Interviewer: The target is a plasmid stabilization system protein from the Patescibacteria group, possibly only one domain of it.
Target sequence: MQHFLSKQFEKSFSKLSRGVKSKAIGQLTIFVVDHMDVRLNNHSLAGKWSNYRSINITGNIRAIYIEVNENTARFVDIGSHPKLYG
The binder is an antibody Fv, with a heavy and a light variable domain.
Starting design: VH: EVQLVESGGDLVKPGGSLKLSCAASGFTFSSYSISWVRQTPDKRLEWVATISDNGSYTYYPDTVKGRFTISRDNAKNTLYLQMSSLKSEDTAMYYCTRTDMPVSDNDEPKAYWGQGTSVTVSS VL: NIMMTQSPSSLAVSAGEKVTMNCKSSQSRSYSSILELLFAWYQQKPGQSPKLLIYWGSHRASGVPDRFTGSGSGTDFTLTISSVQTEDLAVYYCHQRNFTPTGTFGGGTKLEIK

Predicted complex (target, then binder):
């Protein structure tokens, strides 16, 4: 699965702690290899984020993406549950 | 203590085949992706292959794709590199490596390299 | 794939001198906040395997002396040795990966002590 990171994702990512950034890189590496890997907890979203999907980064940090086509994902934001859904 | 010990390097002729092994100890081998990196006589380092923890995914640069096959036996804690259609450009010291990125601020990356095994491809 | 350009290819200095070496990556600068976390410097002394020197662009690995400083971000990185010692004779390699679990090494900078 190819992927692109939006400007908003990059901005949000830059504000994360180094440890969370490191976990994000690890999860994005897994995503590129197999976006449906169980370690990602990849699932569809509703409400504000209808048509988007979420993967887990840490217990409370999520990365949100949309499938641009069958083989390409665009990550649009990353952050805590309250930040993303509040 | 983490140890990675490569073996199987030899002198072979162009077009020949060779299988390298890497014996791993001191860590849960099946939990990590593992790689081969080679160092050519001019001291350049080149990443040659990577295999995922369960062996489901493999990665190669174009220079060796189709000629080299990485594999692992998690029951024996052993990594392999099957090389075929060998060229003089494949002459190098071959290292088995485990390089982790940390998962938290309190963990630092660790890089473990074996001592290497020498492969010479010459007429 | 990633191209890593390392300069200079070699240099010789007297002990106590300051040394600077550079590495440039061909990866897109639009990922610059992430790319520094994928960047490392390795030191290889004669007869030894490479050893991790700097990770995350600027963090010293355990046991690495304070005289080694990594800096830079995105696609442009620098290794500085503030006061070179005779034990620093080595080849220094930069390395950067992308989100595949492989990456590219630079061509190396050979440091000699006069």
């Amino acid at each position: 699965m190819q992927h692109f990171l939006s400007k908003q994702f990059e901005k949000s990512f830059s504000k994360l702690s180094r440890g969370v950034k490191s976990k994000a890189i690890g999860q994005l590496t897994i995503f590129v290899v197999d976006h449906m890997d169980v370690r990602l907890n990849n699932h569809s979203l509703a409400g504000k984020w209808s048509n988007y999907r979420s993967i887990n980064i840490t217990g409370n940090i999520r990365a949100i993406y949309i499938e641009v086509n069958e083989n390409t994902a665009r990550f649009v934001d990353i952050g805590s549950h309250p930040k993303l859904y509040g | 203590e983490v140890q990675l010990v490569e073996s199987g390097g030899d002198l072979v002729k162009p077009g020949g085949s060779l299988k390298l092994s890497c014996a791993a100890s001191g860590f849960t081998f099946s939990s990590y992706s593992i790689s081969w990196v080679r160092q050519t006589p001019d001291k350049r380092l080149e990443w040659v292959a990577t295999i995922s923890d369960n062996g489901s995914y493999t990665y190669y640069p174009d220079t060796v794709k189709g000629r080299f096959t990485i594999s692992r036996d998690n029951a024996k804690n052993t990594l392999y590199l099957q090389m075929s259609s060998l060229k003089s450009e494949d002459t190098a010291m071959y290292y088995c490596t485990r390089t982790d990125m940390p998962v938290s601020d309190n963990d630092e990356p660790k890089a473990y390299w074996g001592q290497g095994t020498s492969v010479t491809v010459s007429s | 794939n990633i191209m890593m350009t390392q300069s200079p290819s070699s240099l010789a200095v007297s002990a106590g001198e300051k040394v600077t070496m550079n590495c440039k990556s061909s990866q897109s600068r639009s990922y610059s906040s992430i790319l520094e976390l994928l960047f490392a410097w390795y030191q290889q002394k004669p007869g030894q395997s490479p050893k991790l020197l700097i990770y995350w662009g600027s963090h010293r690995a355990s046991g690495v002396p304070d005289r080694f400083t990594g800096s830079g971000s995105g696609t442009d990185f620098t290794l500085t040795i503030s006061s070179v010692q005779t034990e620093d004779l080595a080849v220094y390699y930069c390395h950067q990966r992308n989100f595949t679990p492989t990456g590219t090494f630079g061509g190396g900078t050979k440091l000699e002590i006069k």
How does it sit?

Designer: Both chains lie across the target's helices. Residues are counted straight along each chain, not by an antibody scheme. Heavy Tyr57 and Tyr59 rest against target Val33, and Tyr57 also hydrogen-bonds to Asp34. The third heavy loop reaches target Arg18, Gly19 and Ser22. The light chain covers a greasy patch: Tyr31, Ile34, Leu37, Leu38 and Phe99 meet target residues such as Leu5, Phe13, Ile25 and Val32. Around it, light Trp56 and His59 touch Arg18, Ser33 hydrogen-bonds to Glu10, and Arg97 hydrogen-bonds to Thr29. Everything here is computed, outcomes included: a structure prediction model's rating of the interface settles each verdict, not a laboratory measurement.

Interviewer: Start with the double mutant, heavy Val103→Arg / light His59→Tyr. What happens?

Designer: It is predicted to improve binding, and both substitutions carry forward into the working design. Heavy Val103 sits loosely near target Gly19, Ser22 and Lys23; Arg103 has no lasting contact. Light His59 hydrogen-bonds to Arg18, while Tyr59 lies against it without that bond. Heavy Met101 and light Trp56 both gain contact with Ser22. An aromatic ring can rest well on an arginine side chain, which may help, but the two substitutions arrive together and neither can take the credit.

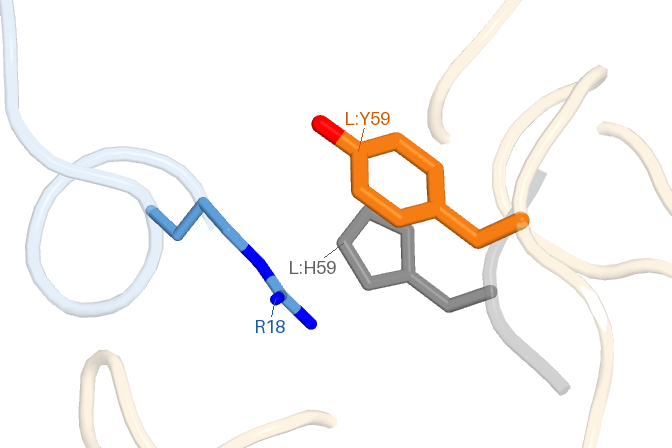
Light His59→Tyr beside target Arg18, with the old side chain gray, the new one orange and the target blue. Dashes in these pictures mark polar contacts in a single prediction; the text goes by what most predictions agree on, which may be fewer bonds.

Interviewer: Heavy Asp105 is in the third heavy loop. What does Asp105→Glu do?

Designer: This substitution is predicted to impair binding, so the working design stays as it is. There, the Asp105 side chain hydrogen-bonds to target Ser17 and to the backbone of Arg18 and Gly19. Glu105 keeps only a bond from its own backbone to Arg18 and some contact with Gly19. Bonds from heavy Tyr57 to Asp37 and light Ser33 to Glu10 also vanish. The charge is unchanged, so the likely problem is glutamate's extra length.

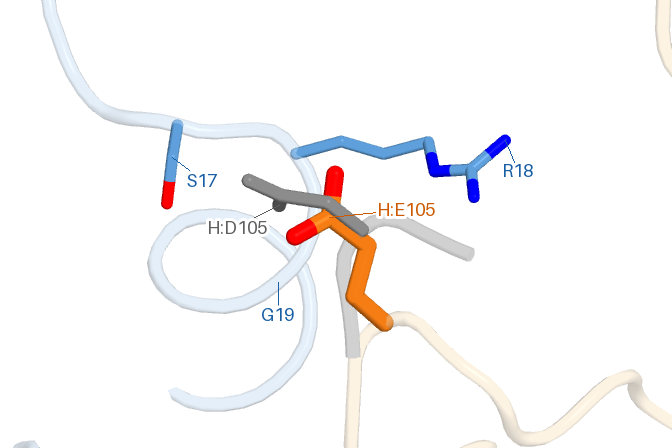
Heavy Asp105→Glu near target Ser17, Arg18 and Gly19.

Interviewer: Now a pair that shares a number across the chains: heavy Tyr59→Arg / light Tyr59→Asp.

Designer: Predicted affinity holds about level, and the mutant is not adopted. Heavy Tyr59 gives up its contact with target Val33, and Arg59 finds no steady partner. Light Tyr59 swaps its contact with Arg18 for a salt bridge, as opposite charges allow. The whole pose shifts too: heavy Asp53 gains a salt bridge with Arg39, while heavy Tyr57 loses its bond to Asp37 and Pro102 its backbone bond to Ser22. Gains and losses may offset each other, but the pair can't be separated.

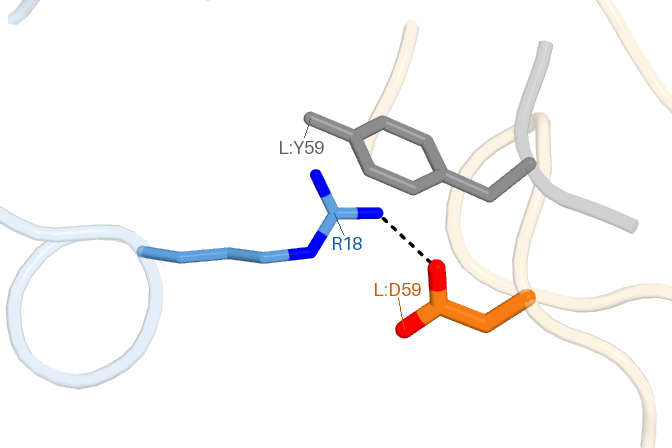
Light Tyr59→Asp beside target Arg18.

Interviewer: Light Ser32→Gly removes a small side chain from the first light loop. How does it fare?

Designer: The modelled interaction gets stronger, and Gly32 joins the working design. Locally there is little to see, since both serine and glycine only skim target Glu10. The visible change is elsewhere: heavy Asp105 now forms a salt bridge with Arg18. That pairing of opposite charges could account for the gain, though the contacts don't show how a change at light 32 brings it about.

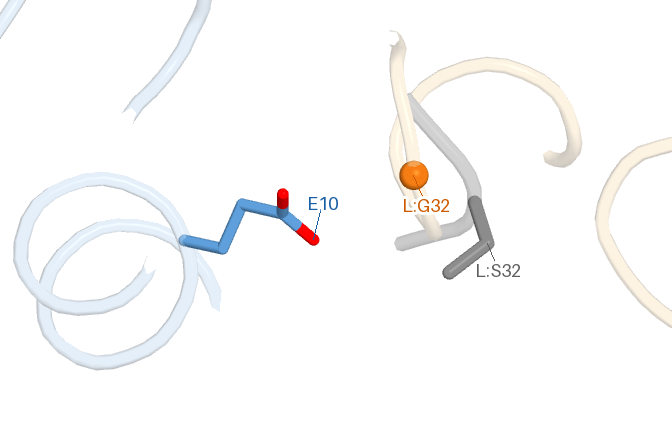
Light Ser32→Gly near target Glu10.

Interviewer: Back to heavy 105, this time with Asp105→Ser.

Designer: Here the complex is predicted to be strongly destabilized, and aspartate stays. In the working design, Asp105 touches Ser17, bonds to Arg18 through both its side chain and its own backbone, and holds the salt bridge. Ser105 merely grazes Arg18 and Gly19. Light Ser33 also loses its backbone bond to Glu10, and light Trp56 its contact with Lys21. Serine has no charge to offer Arg18, which is the probable cause.

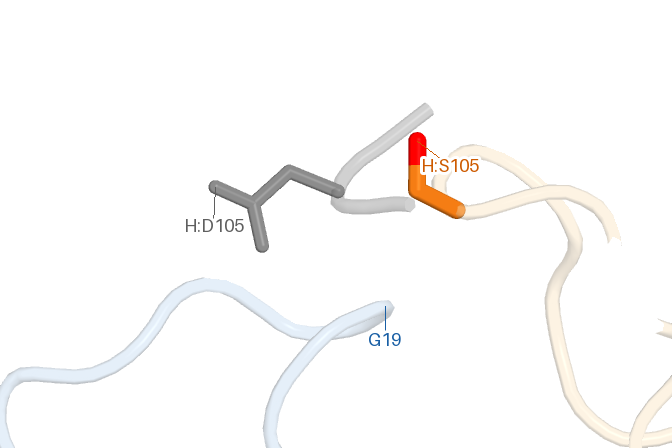
Heavy Asp105→Ser near target Gly19, with the old binder laid onto the new pose.

Interviewer: What about the double mutant heavy Ser104→Glu / light Leu38→Val?

Designer: Predicted affinity falls a long way, so neither substitution is kept. Heavy 104 stays at the fringe of Arg18 and Gly19 in either form; the new glutamate makes no salt bridge. Light Val38 actually touches Ile25 more firmly than Leu38 does. The clearer loss is at heavy Tyr57, which leaves Val33 and Asp34 and turns to Arg39. Which substitution causes this remains open, and the contacts at the two sites don't explain so large a drop.

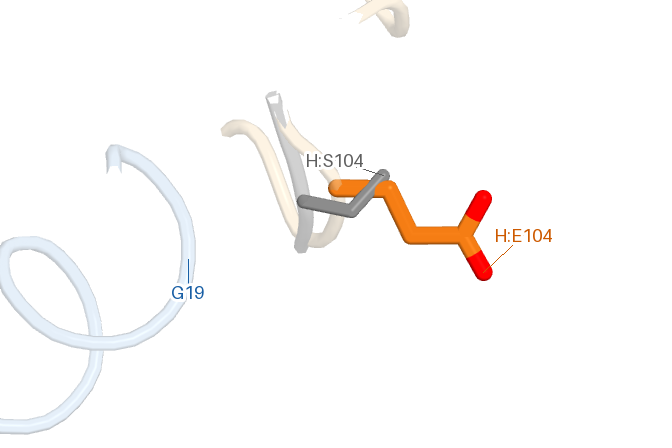
Heavy Ser104→Glu near target Gly19.

Interviewer: Consider heavy Asp107→Tyr, near the end of the same heavy loop.

Designer: That mutant is predicted to destabilize the complex severely, and the working design keeps Asp107. The aspartate hovers near target Arg18; the tyrosine ends up loosely beside Ser22 instead. Around it, heavy Tyr57 loses its hydrogen bond to Asp37, Met101 its contact with Ile25, and Pro102 its backbone bond to Ser22. Heavy Arg103 also comes close to Arg39, a like charge. A bulky neutral ring in place of a small acid probably disturbs how the loop settles.

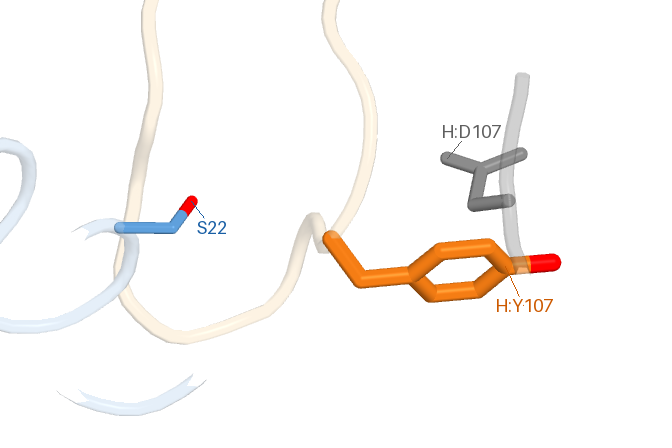
Heavy Asp107→Tyr near target Ser22, with the old binder laid onto the new pose.

Interviewer: One residue earlier, heavy Asn106→Asp adds a negative charge. Does that matter?

Designer: Hardly: binding is predicted to stay about where it is, and Asn106 remains. Both side chains sit at the margin of Arg18, and no other contact changes. An added acid near an arginine sounds attractive, but no salt bridge forms, so the charge seems to go unused.

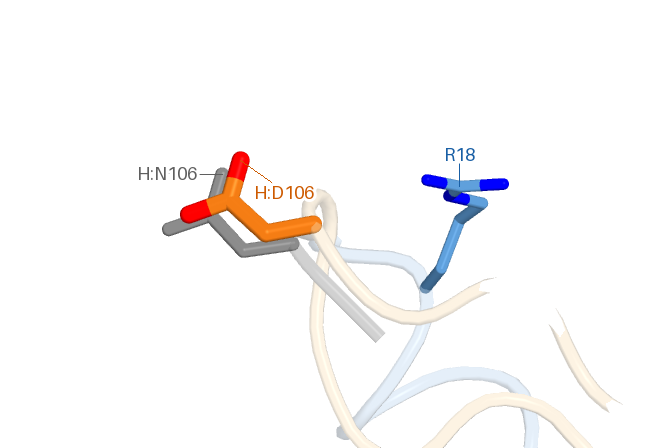
Heavy Asn106→Asp near target Arg18.

Interviewer: Light Trp56→Tyr trades one aromatic for another. What is the result?

Designer: The modelled interaction gets far weaker, and tryptophan is retained. Trp56 spreads over target Arg18, Lys21 and Ser22, whereas Tyr56 covers only Arg18. Heavy Met101 leaves Ser22, and heavy Asp105 loses both its backbone bond and its salt bridge to Arg18. Light Thr100 picks up Val32, which is evidently not enough. Tyrosine is aromatic too, so the smaller surface it offers is the likelier fault.

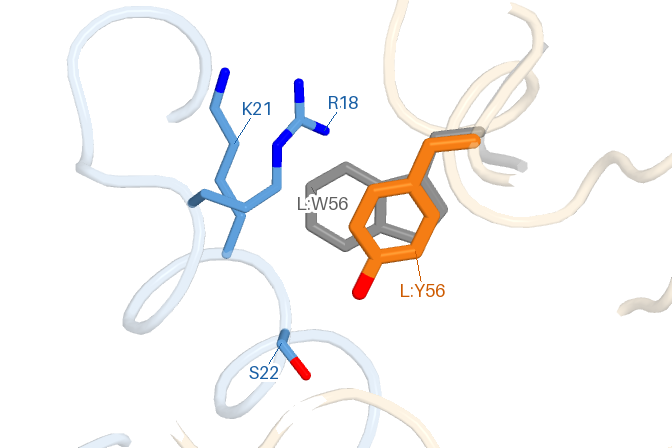
Light Trp56→Tyr beside target Arg18, Lys21 and Ser22.

Interviewer: And heavy Pro102→Val?

Designer: It is expected to reduce affinity, so the proline stays. Pro102 touches Arg18 and its backbone hydrogen-bonds to Ser22. Val102 has neither contact and sits against Gly26. Next door, Met101 loses Ser22 and Ile25, and Asp105 loses its backbone bond to Arg18. Valine is greasy as well, so the loss may come from the loop's shape, which the rigid proline helps to set.

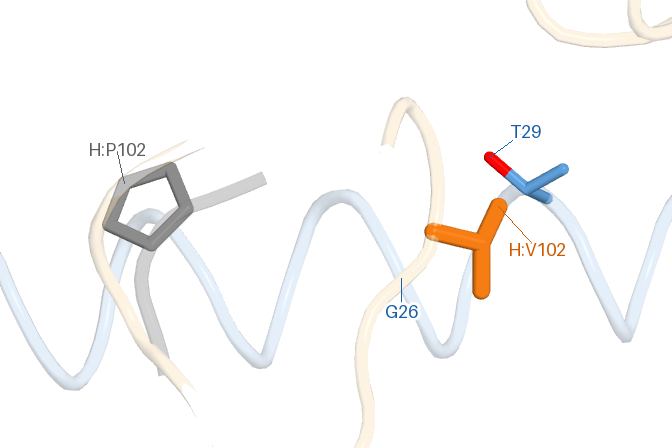
Heavy Pro102→Val near target Gly26 and Thr29, with the old binder laid onto the new pose.

Interviewer: Heavy Arg103 came in with the first mutant. What if Arg103→Ile replaces it?

Designer: Binding is predicted to be impaired, and Arg103 keeps its place. Neither side chain does more than brush target Gly19, so the direct contacts don't explain the result. What does disappear is the salt bridge between heavy Asp105 and Arg18. With arginine preferred to isoleucine here, a polar, charged side chain may suit this exposed edge better than a greasy one.

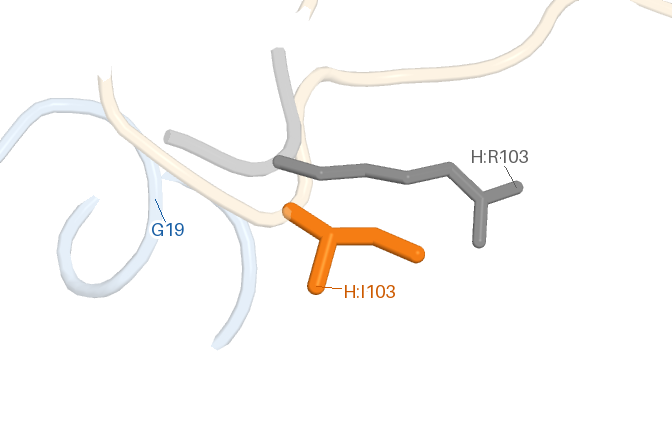
Heavy Arg103→Ile near target Gly19.

Interviewer: Light Ser30→Met puts a larger, greasy side chain near target Phe4. Any effect?

Designer: Predicted affinity barely moves, and the substitution is not taken up. Ser30 lies at the edge of Phe4 and Leu5; Met30 makes fuller contact with Phe4. Two greasy side chains meeting would normally be welcome, yet this one adds nothing noticeable, perhaps because it lies at the margin of the interface.

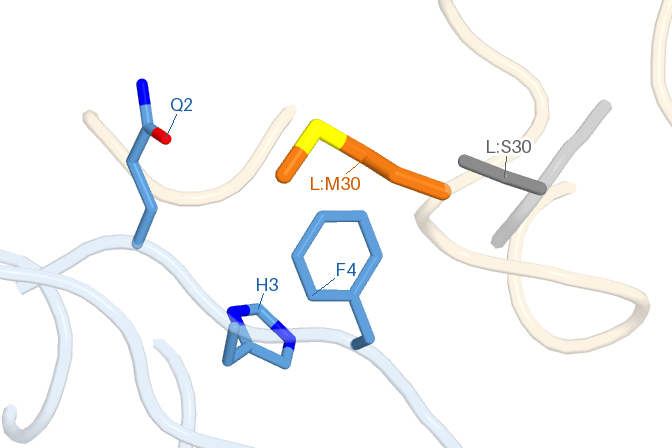
Light Ser30→Met near target Gln2, His3 and Phe4.

Interviewer: Light Arg97 hydrogen-bonds to target Thr29. What does Arg97→Pro do?

Designer: This mutant is predicted to destabilize the complex by a wide margin, so Arg97 stays. The model doesn't settle on a reliable arrangement for it, which leaves no new contacts worth reading. One plain difference is that proline's side chain cannot make the hydrogen bond to Thr29 that arginine makes.

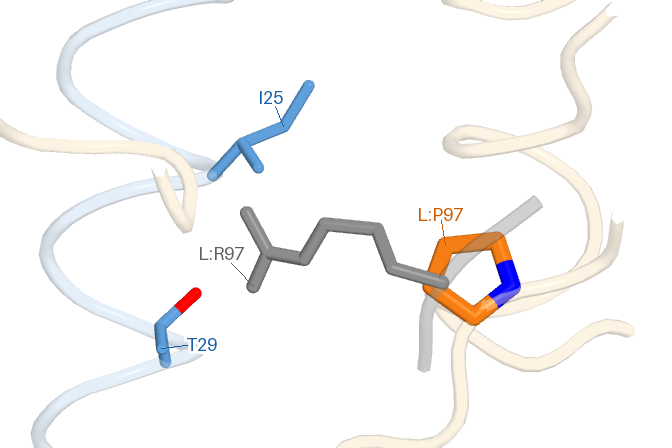
Light Arg97→Pro near target Ile25 and Thr29.

Interviewer: Light Tyr55 is a framework residue. How does Tyr55→Leu do?

Designer: Predicted affinity falls, and the tyrosine remains. Tyr55 hydrogen-bonds to target Arg18; Leu55 has no steady contact at all. Light Tyr59 takes up a bond to Arg18, but heavy Asp105 loses its salt bridge there, Tyr57 its bond to Asp34, and Met101 its contact with Ser22. Leucine has no polar group to offer Arg18, which fits the loss.

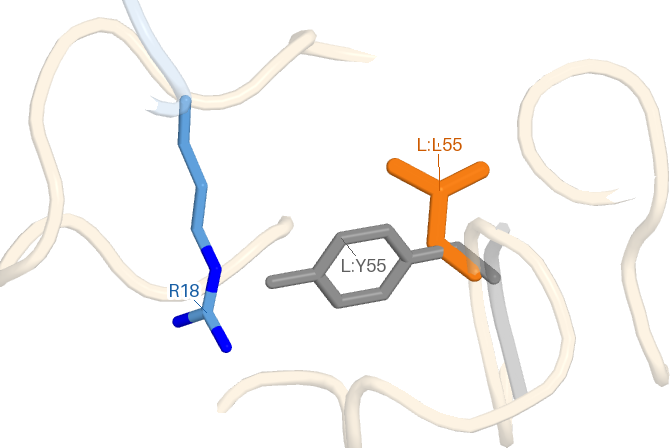
Light Tyr55→Leu near target Arg18.

Interviewer: In the third light loop, what does Thr100→Gly change?

Designer: A great deal: the modelled interaction gets much weaker, and Thr100 is kept. Threonine only skims Val32 and Val33, and glycine only skims Thr29 and Val32. The neighbour suffers more. Light Phe99 loses its side-chain contact with Thr29 and Val32, gaining just a backbone bond to Thr29, and heavy Asp105 loses its salt bridge with Arg18. Glycine's flexibility may leave Phe99 less well held.

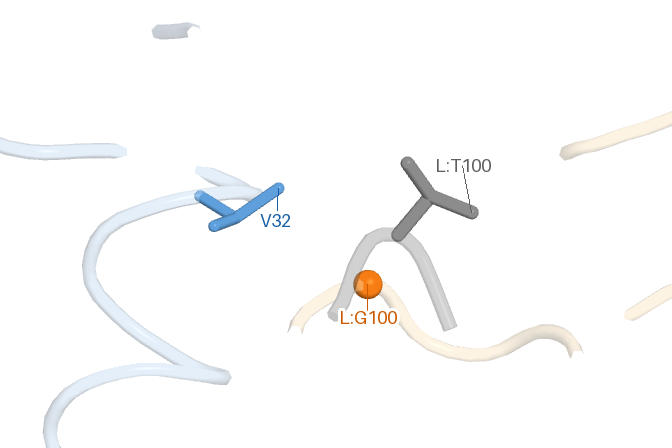
Light Thr100→Gly near target Val32.

Interviewer: Light Leu37→Asn puts a polar residue on the greasy patch. What is the verdict?

Designer: It is predicted to stabilize the complex, and Asn37 enters the working design. The contacts don't explain why. Leu37 touches Phe13, Lys21 and Ile25, while Asn37 keeps only Phe13, and light Ser33 loses its backbone bond to Glu10. One possibility is that a polar side chain is more comfortable close to charged Lys21, but no new bond supports that.

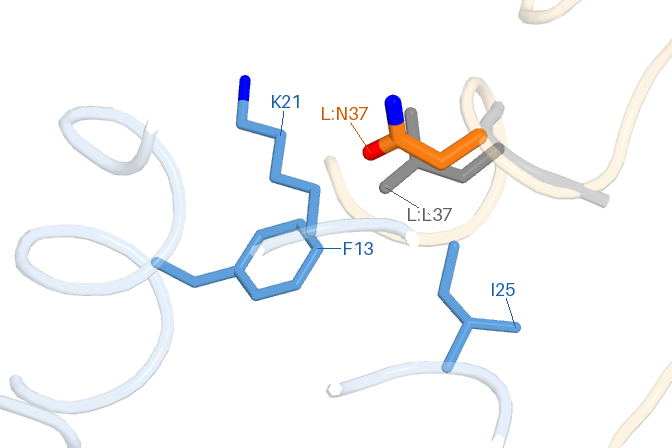
Light Leu37→Asn near target Phe13, Lys21 and Ile25.

Interviewer: Now heavy Asn106→Asp returns, paired with light Arg97→Thr.

Designer: The pair is expected to reduce affinity sharply, and the working design is left alone. Thr97 has no steady contact, so the bond from Arg97 to Thr29 is gone. Light Phe99 also leaves Thr29, and heavy Asp105 loses its salt bridge with Arg18. Since Asn106→Asp alone makes little difference, suspicion falls on the shorter threonine, though it isn't tested by itself.

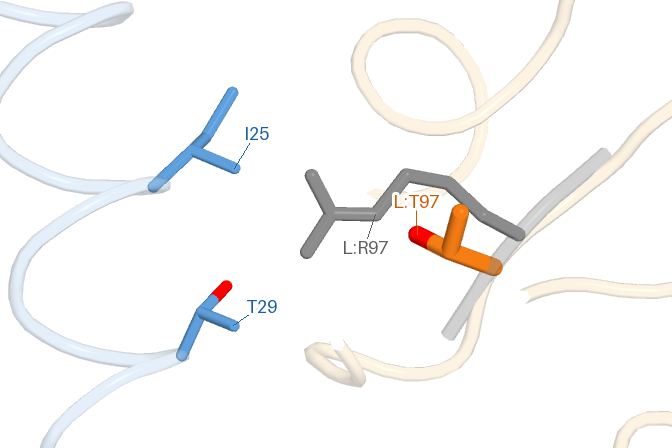
Light Arg97→Thr near target Ile25 and Thr29.

Interviewer: So which design stands at the end?

Designer: The one with heavy Val103→Arg and light His59→Tyr, Ser32→Gly and Leu37→Asn. Against the starting design, its predicted affinity rises by a large margin, and the model is confident of the interface.
Final design: VH: EVQLVESGGDLVKPGGSLKLSCAASGFTFSSYSISWVRQTPDKRLEWVATISDNGSYTYYPDTVKGRFTISRDNAKNTLYLQMSSLKSEDTAMYYCTRTDMPRSDNDEPKAYWGQGTSVTVSS VL: NIMMTQSPSSLAVSAGEKVTMNCKSSQSRSYGSILENLFAWYQQKPGQSPKLLIYWGSYRASGVPDRFTGSGSGTDFTLTISSVQTEDLAVYYCHQRNFTPTGTFGGGTKLEIK

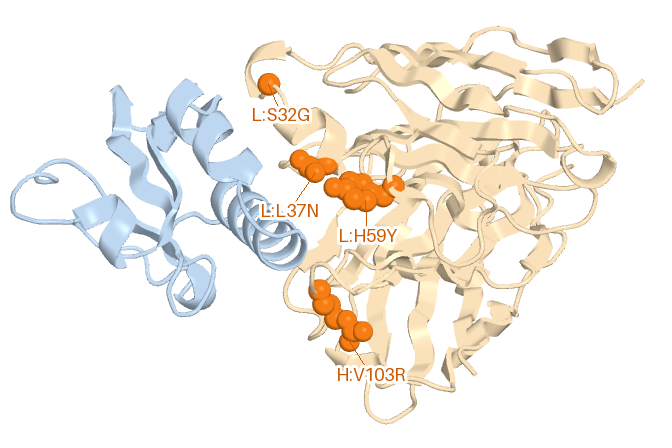
The whole final complex, with the target pale blue, the binder pale orange and the side chains that differ from the start as orange spheres.

Interviewer: What does this target want from a binder?

Designer: The predictions favor a compact acid facing Arg18. At heavy 105, aspartate does better than the longer glutamate or the uncharged serine. Around that arginine they also favor tryptophan at light 56 and tyrosine at light 55; tyrosine at light 59 looks suitable, but its evidence comes only from paired substitutions. Pro102 and Asp107 are worth keeping in the heavy loop, and Arg103 is preferred to isoleucine.

On the greasy side, light Phe99 covers Ile25, Leu28 and Val32, and seems to need Thr100 beside it. Light Arg97, with its bond to Thr29, should stay: proline fares badly, and so does threonine in a pair. Glycine at light 32 and asparagine at light 37 are favored, for reasons the contacts leave unclear. Heavy 106 and light 30 tolerate the changes tried, while heavy 104 and light 38 remain unresolved.

What to avoid is trimming the tryptophan, removing the acid at heavy 105, or loosening the loop around Phe99. Nor is more grease always better: Met30 gains a contact without a predicted benefit, and Asn37 is preferred to leucine despite touching less.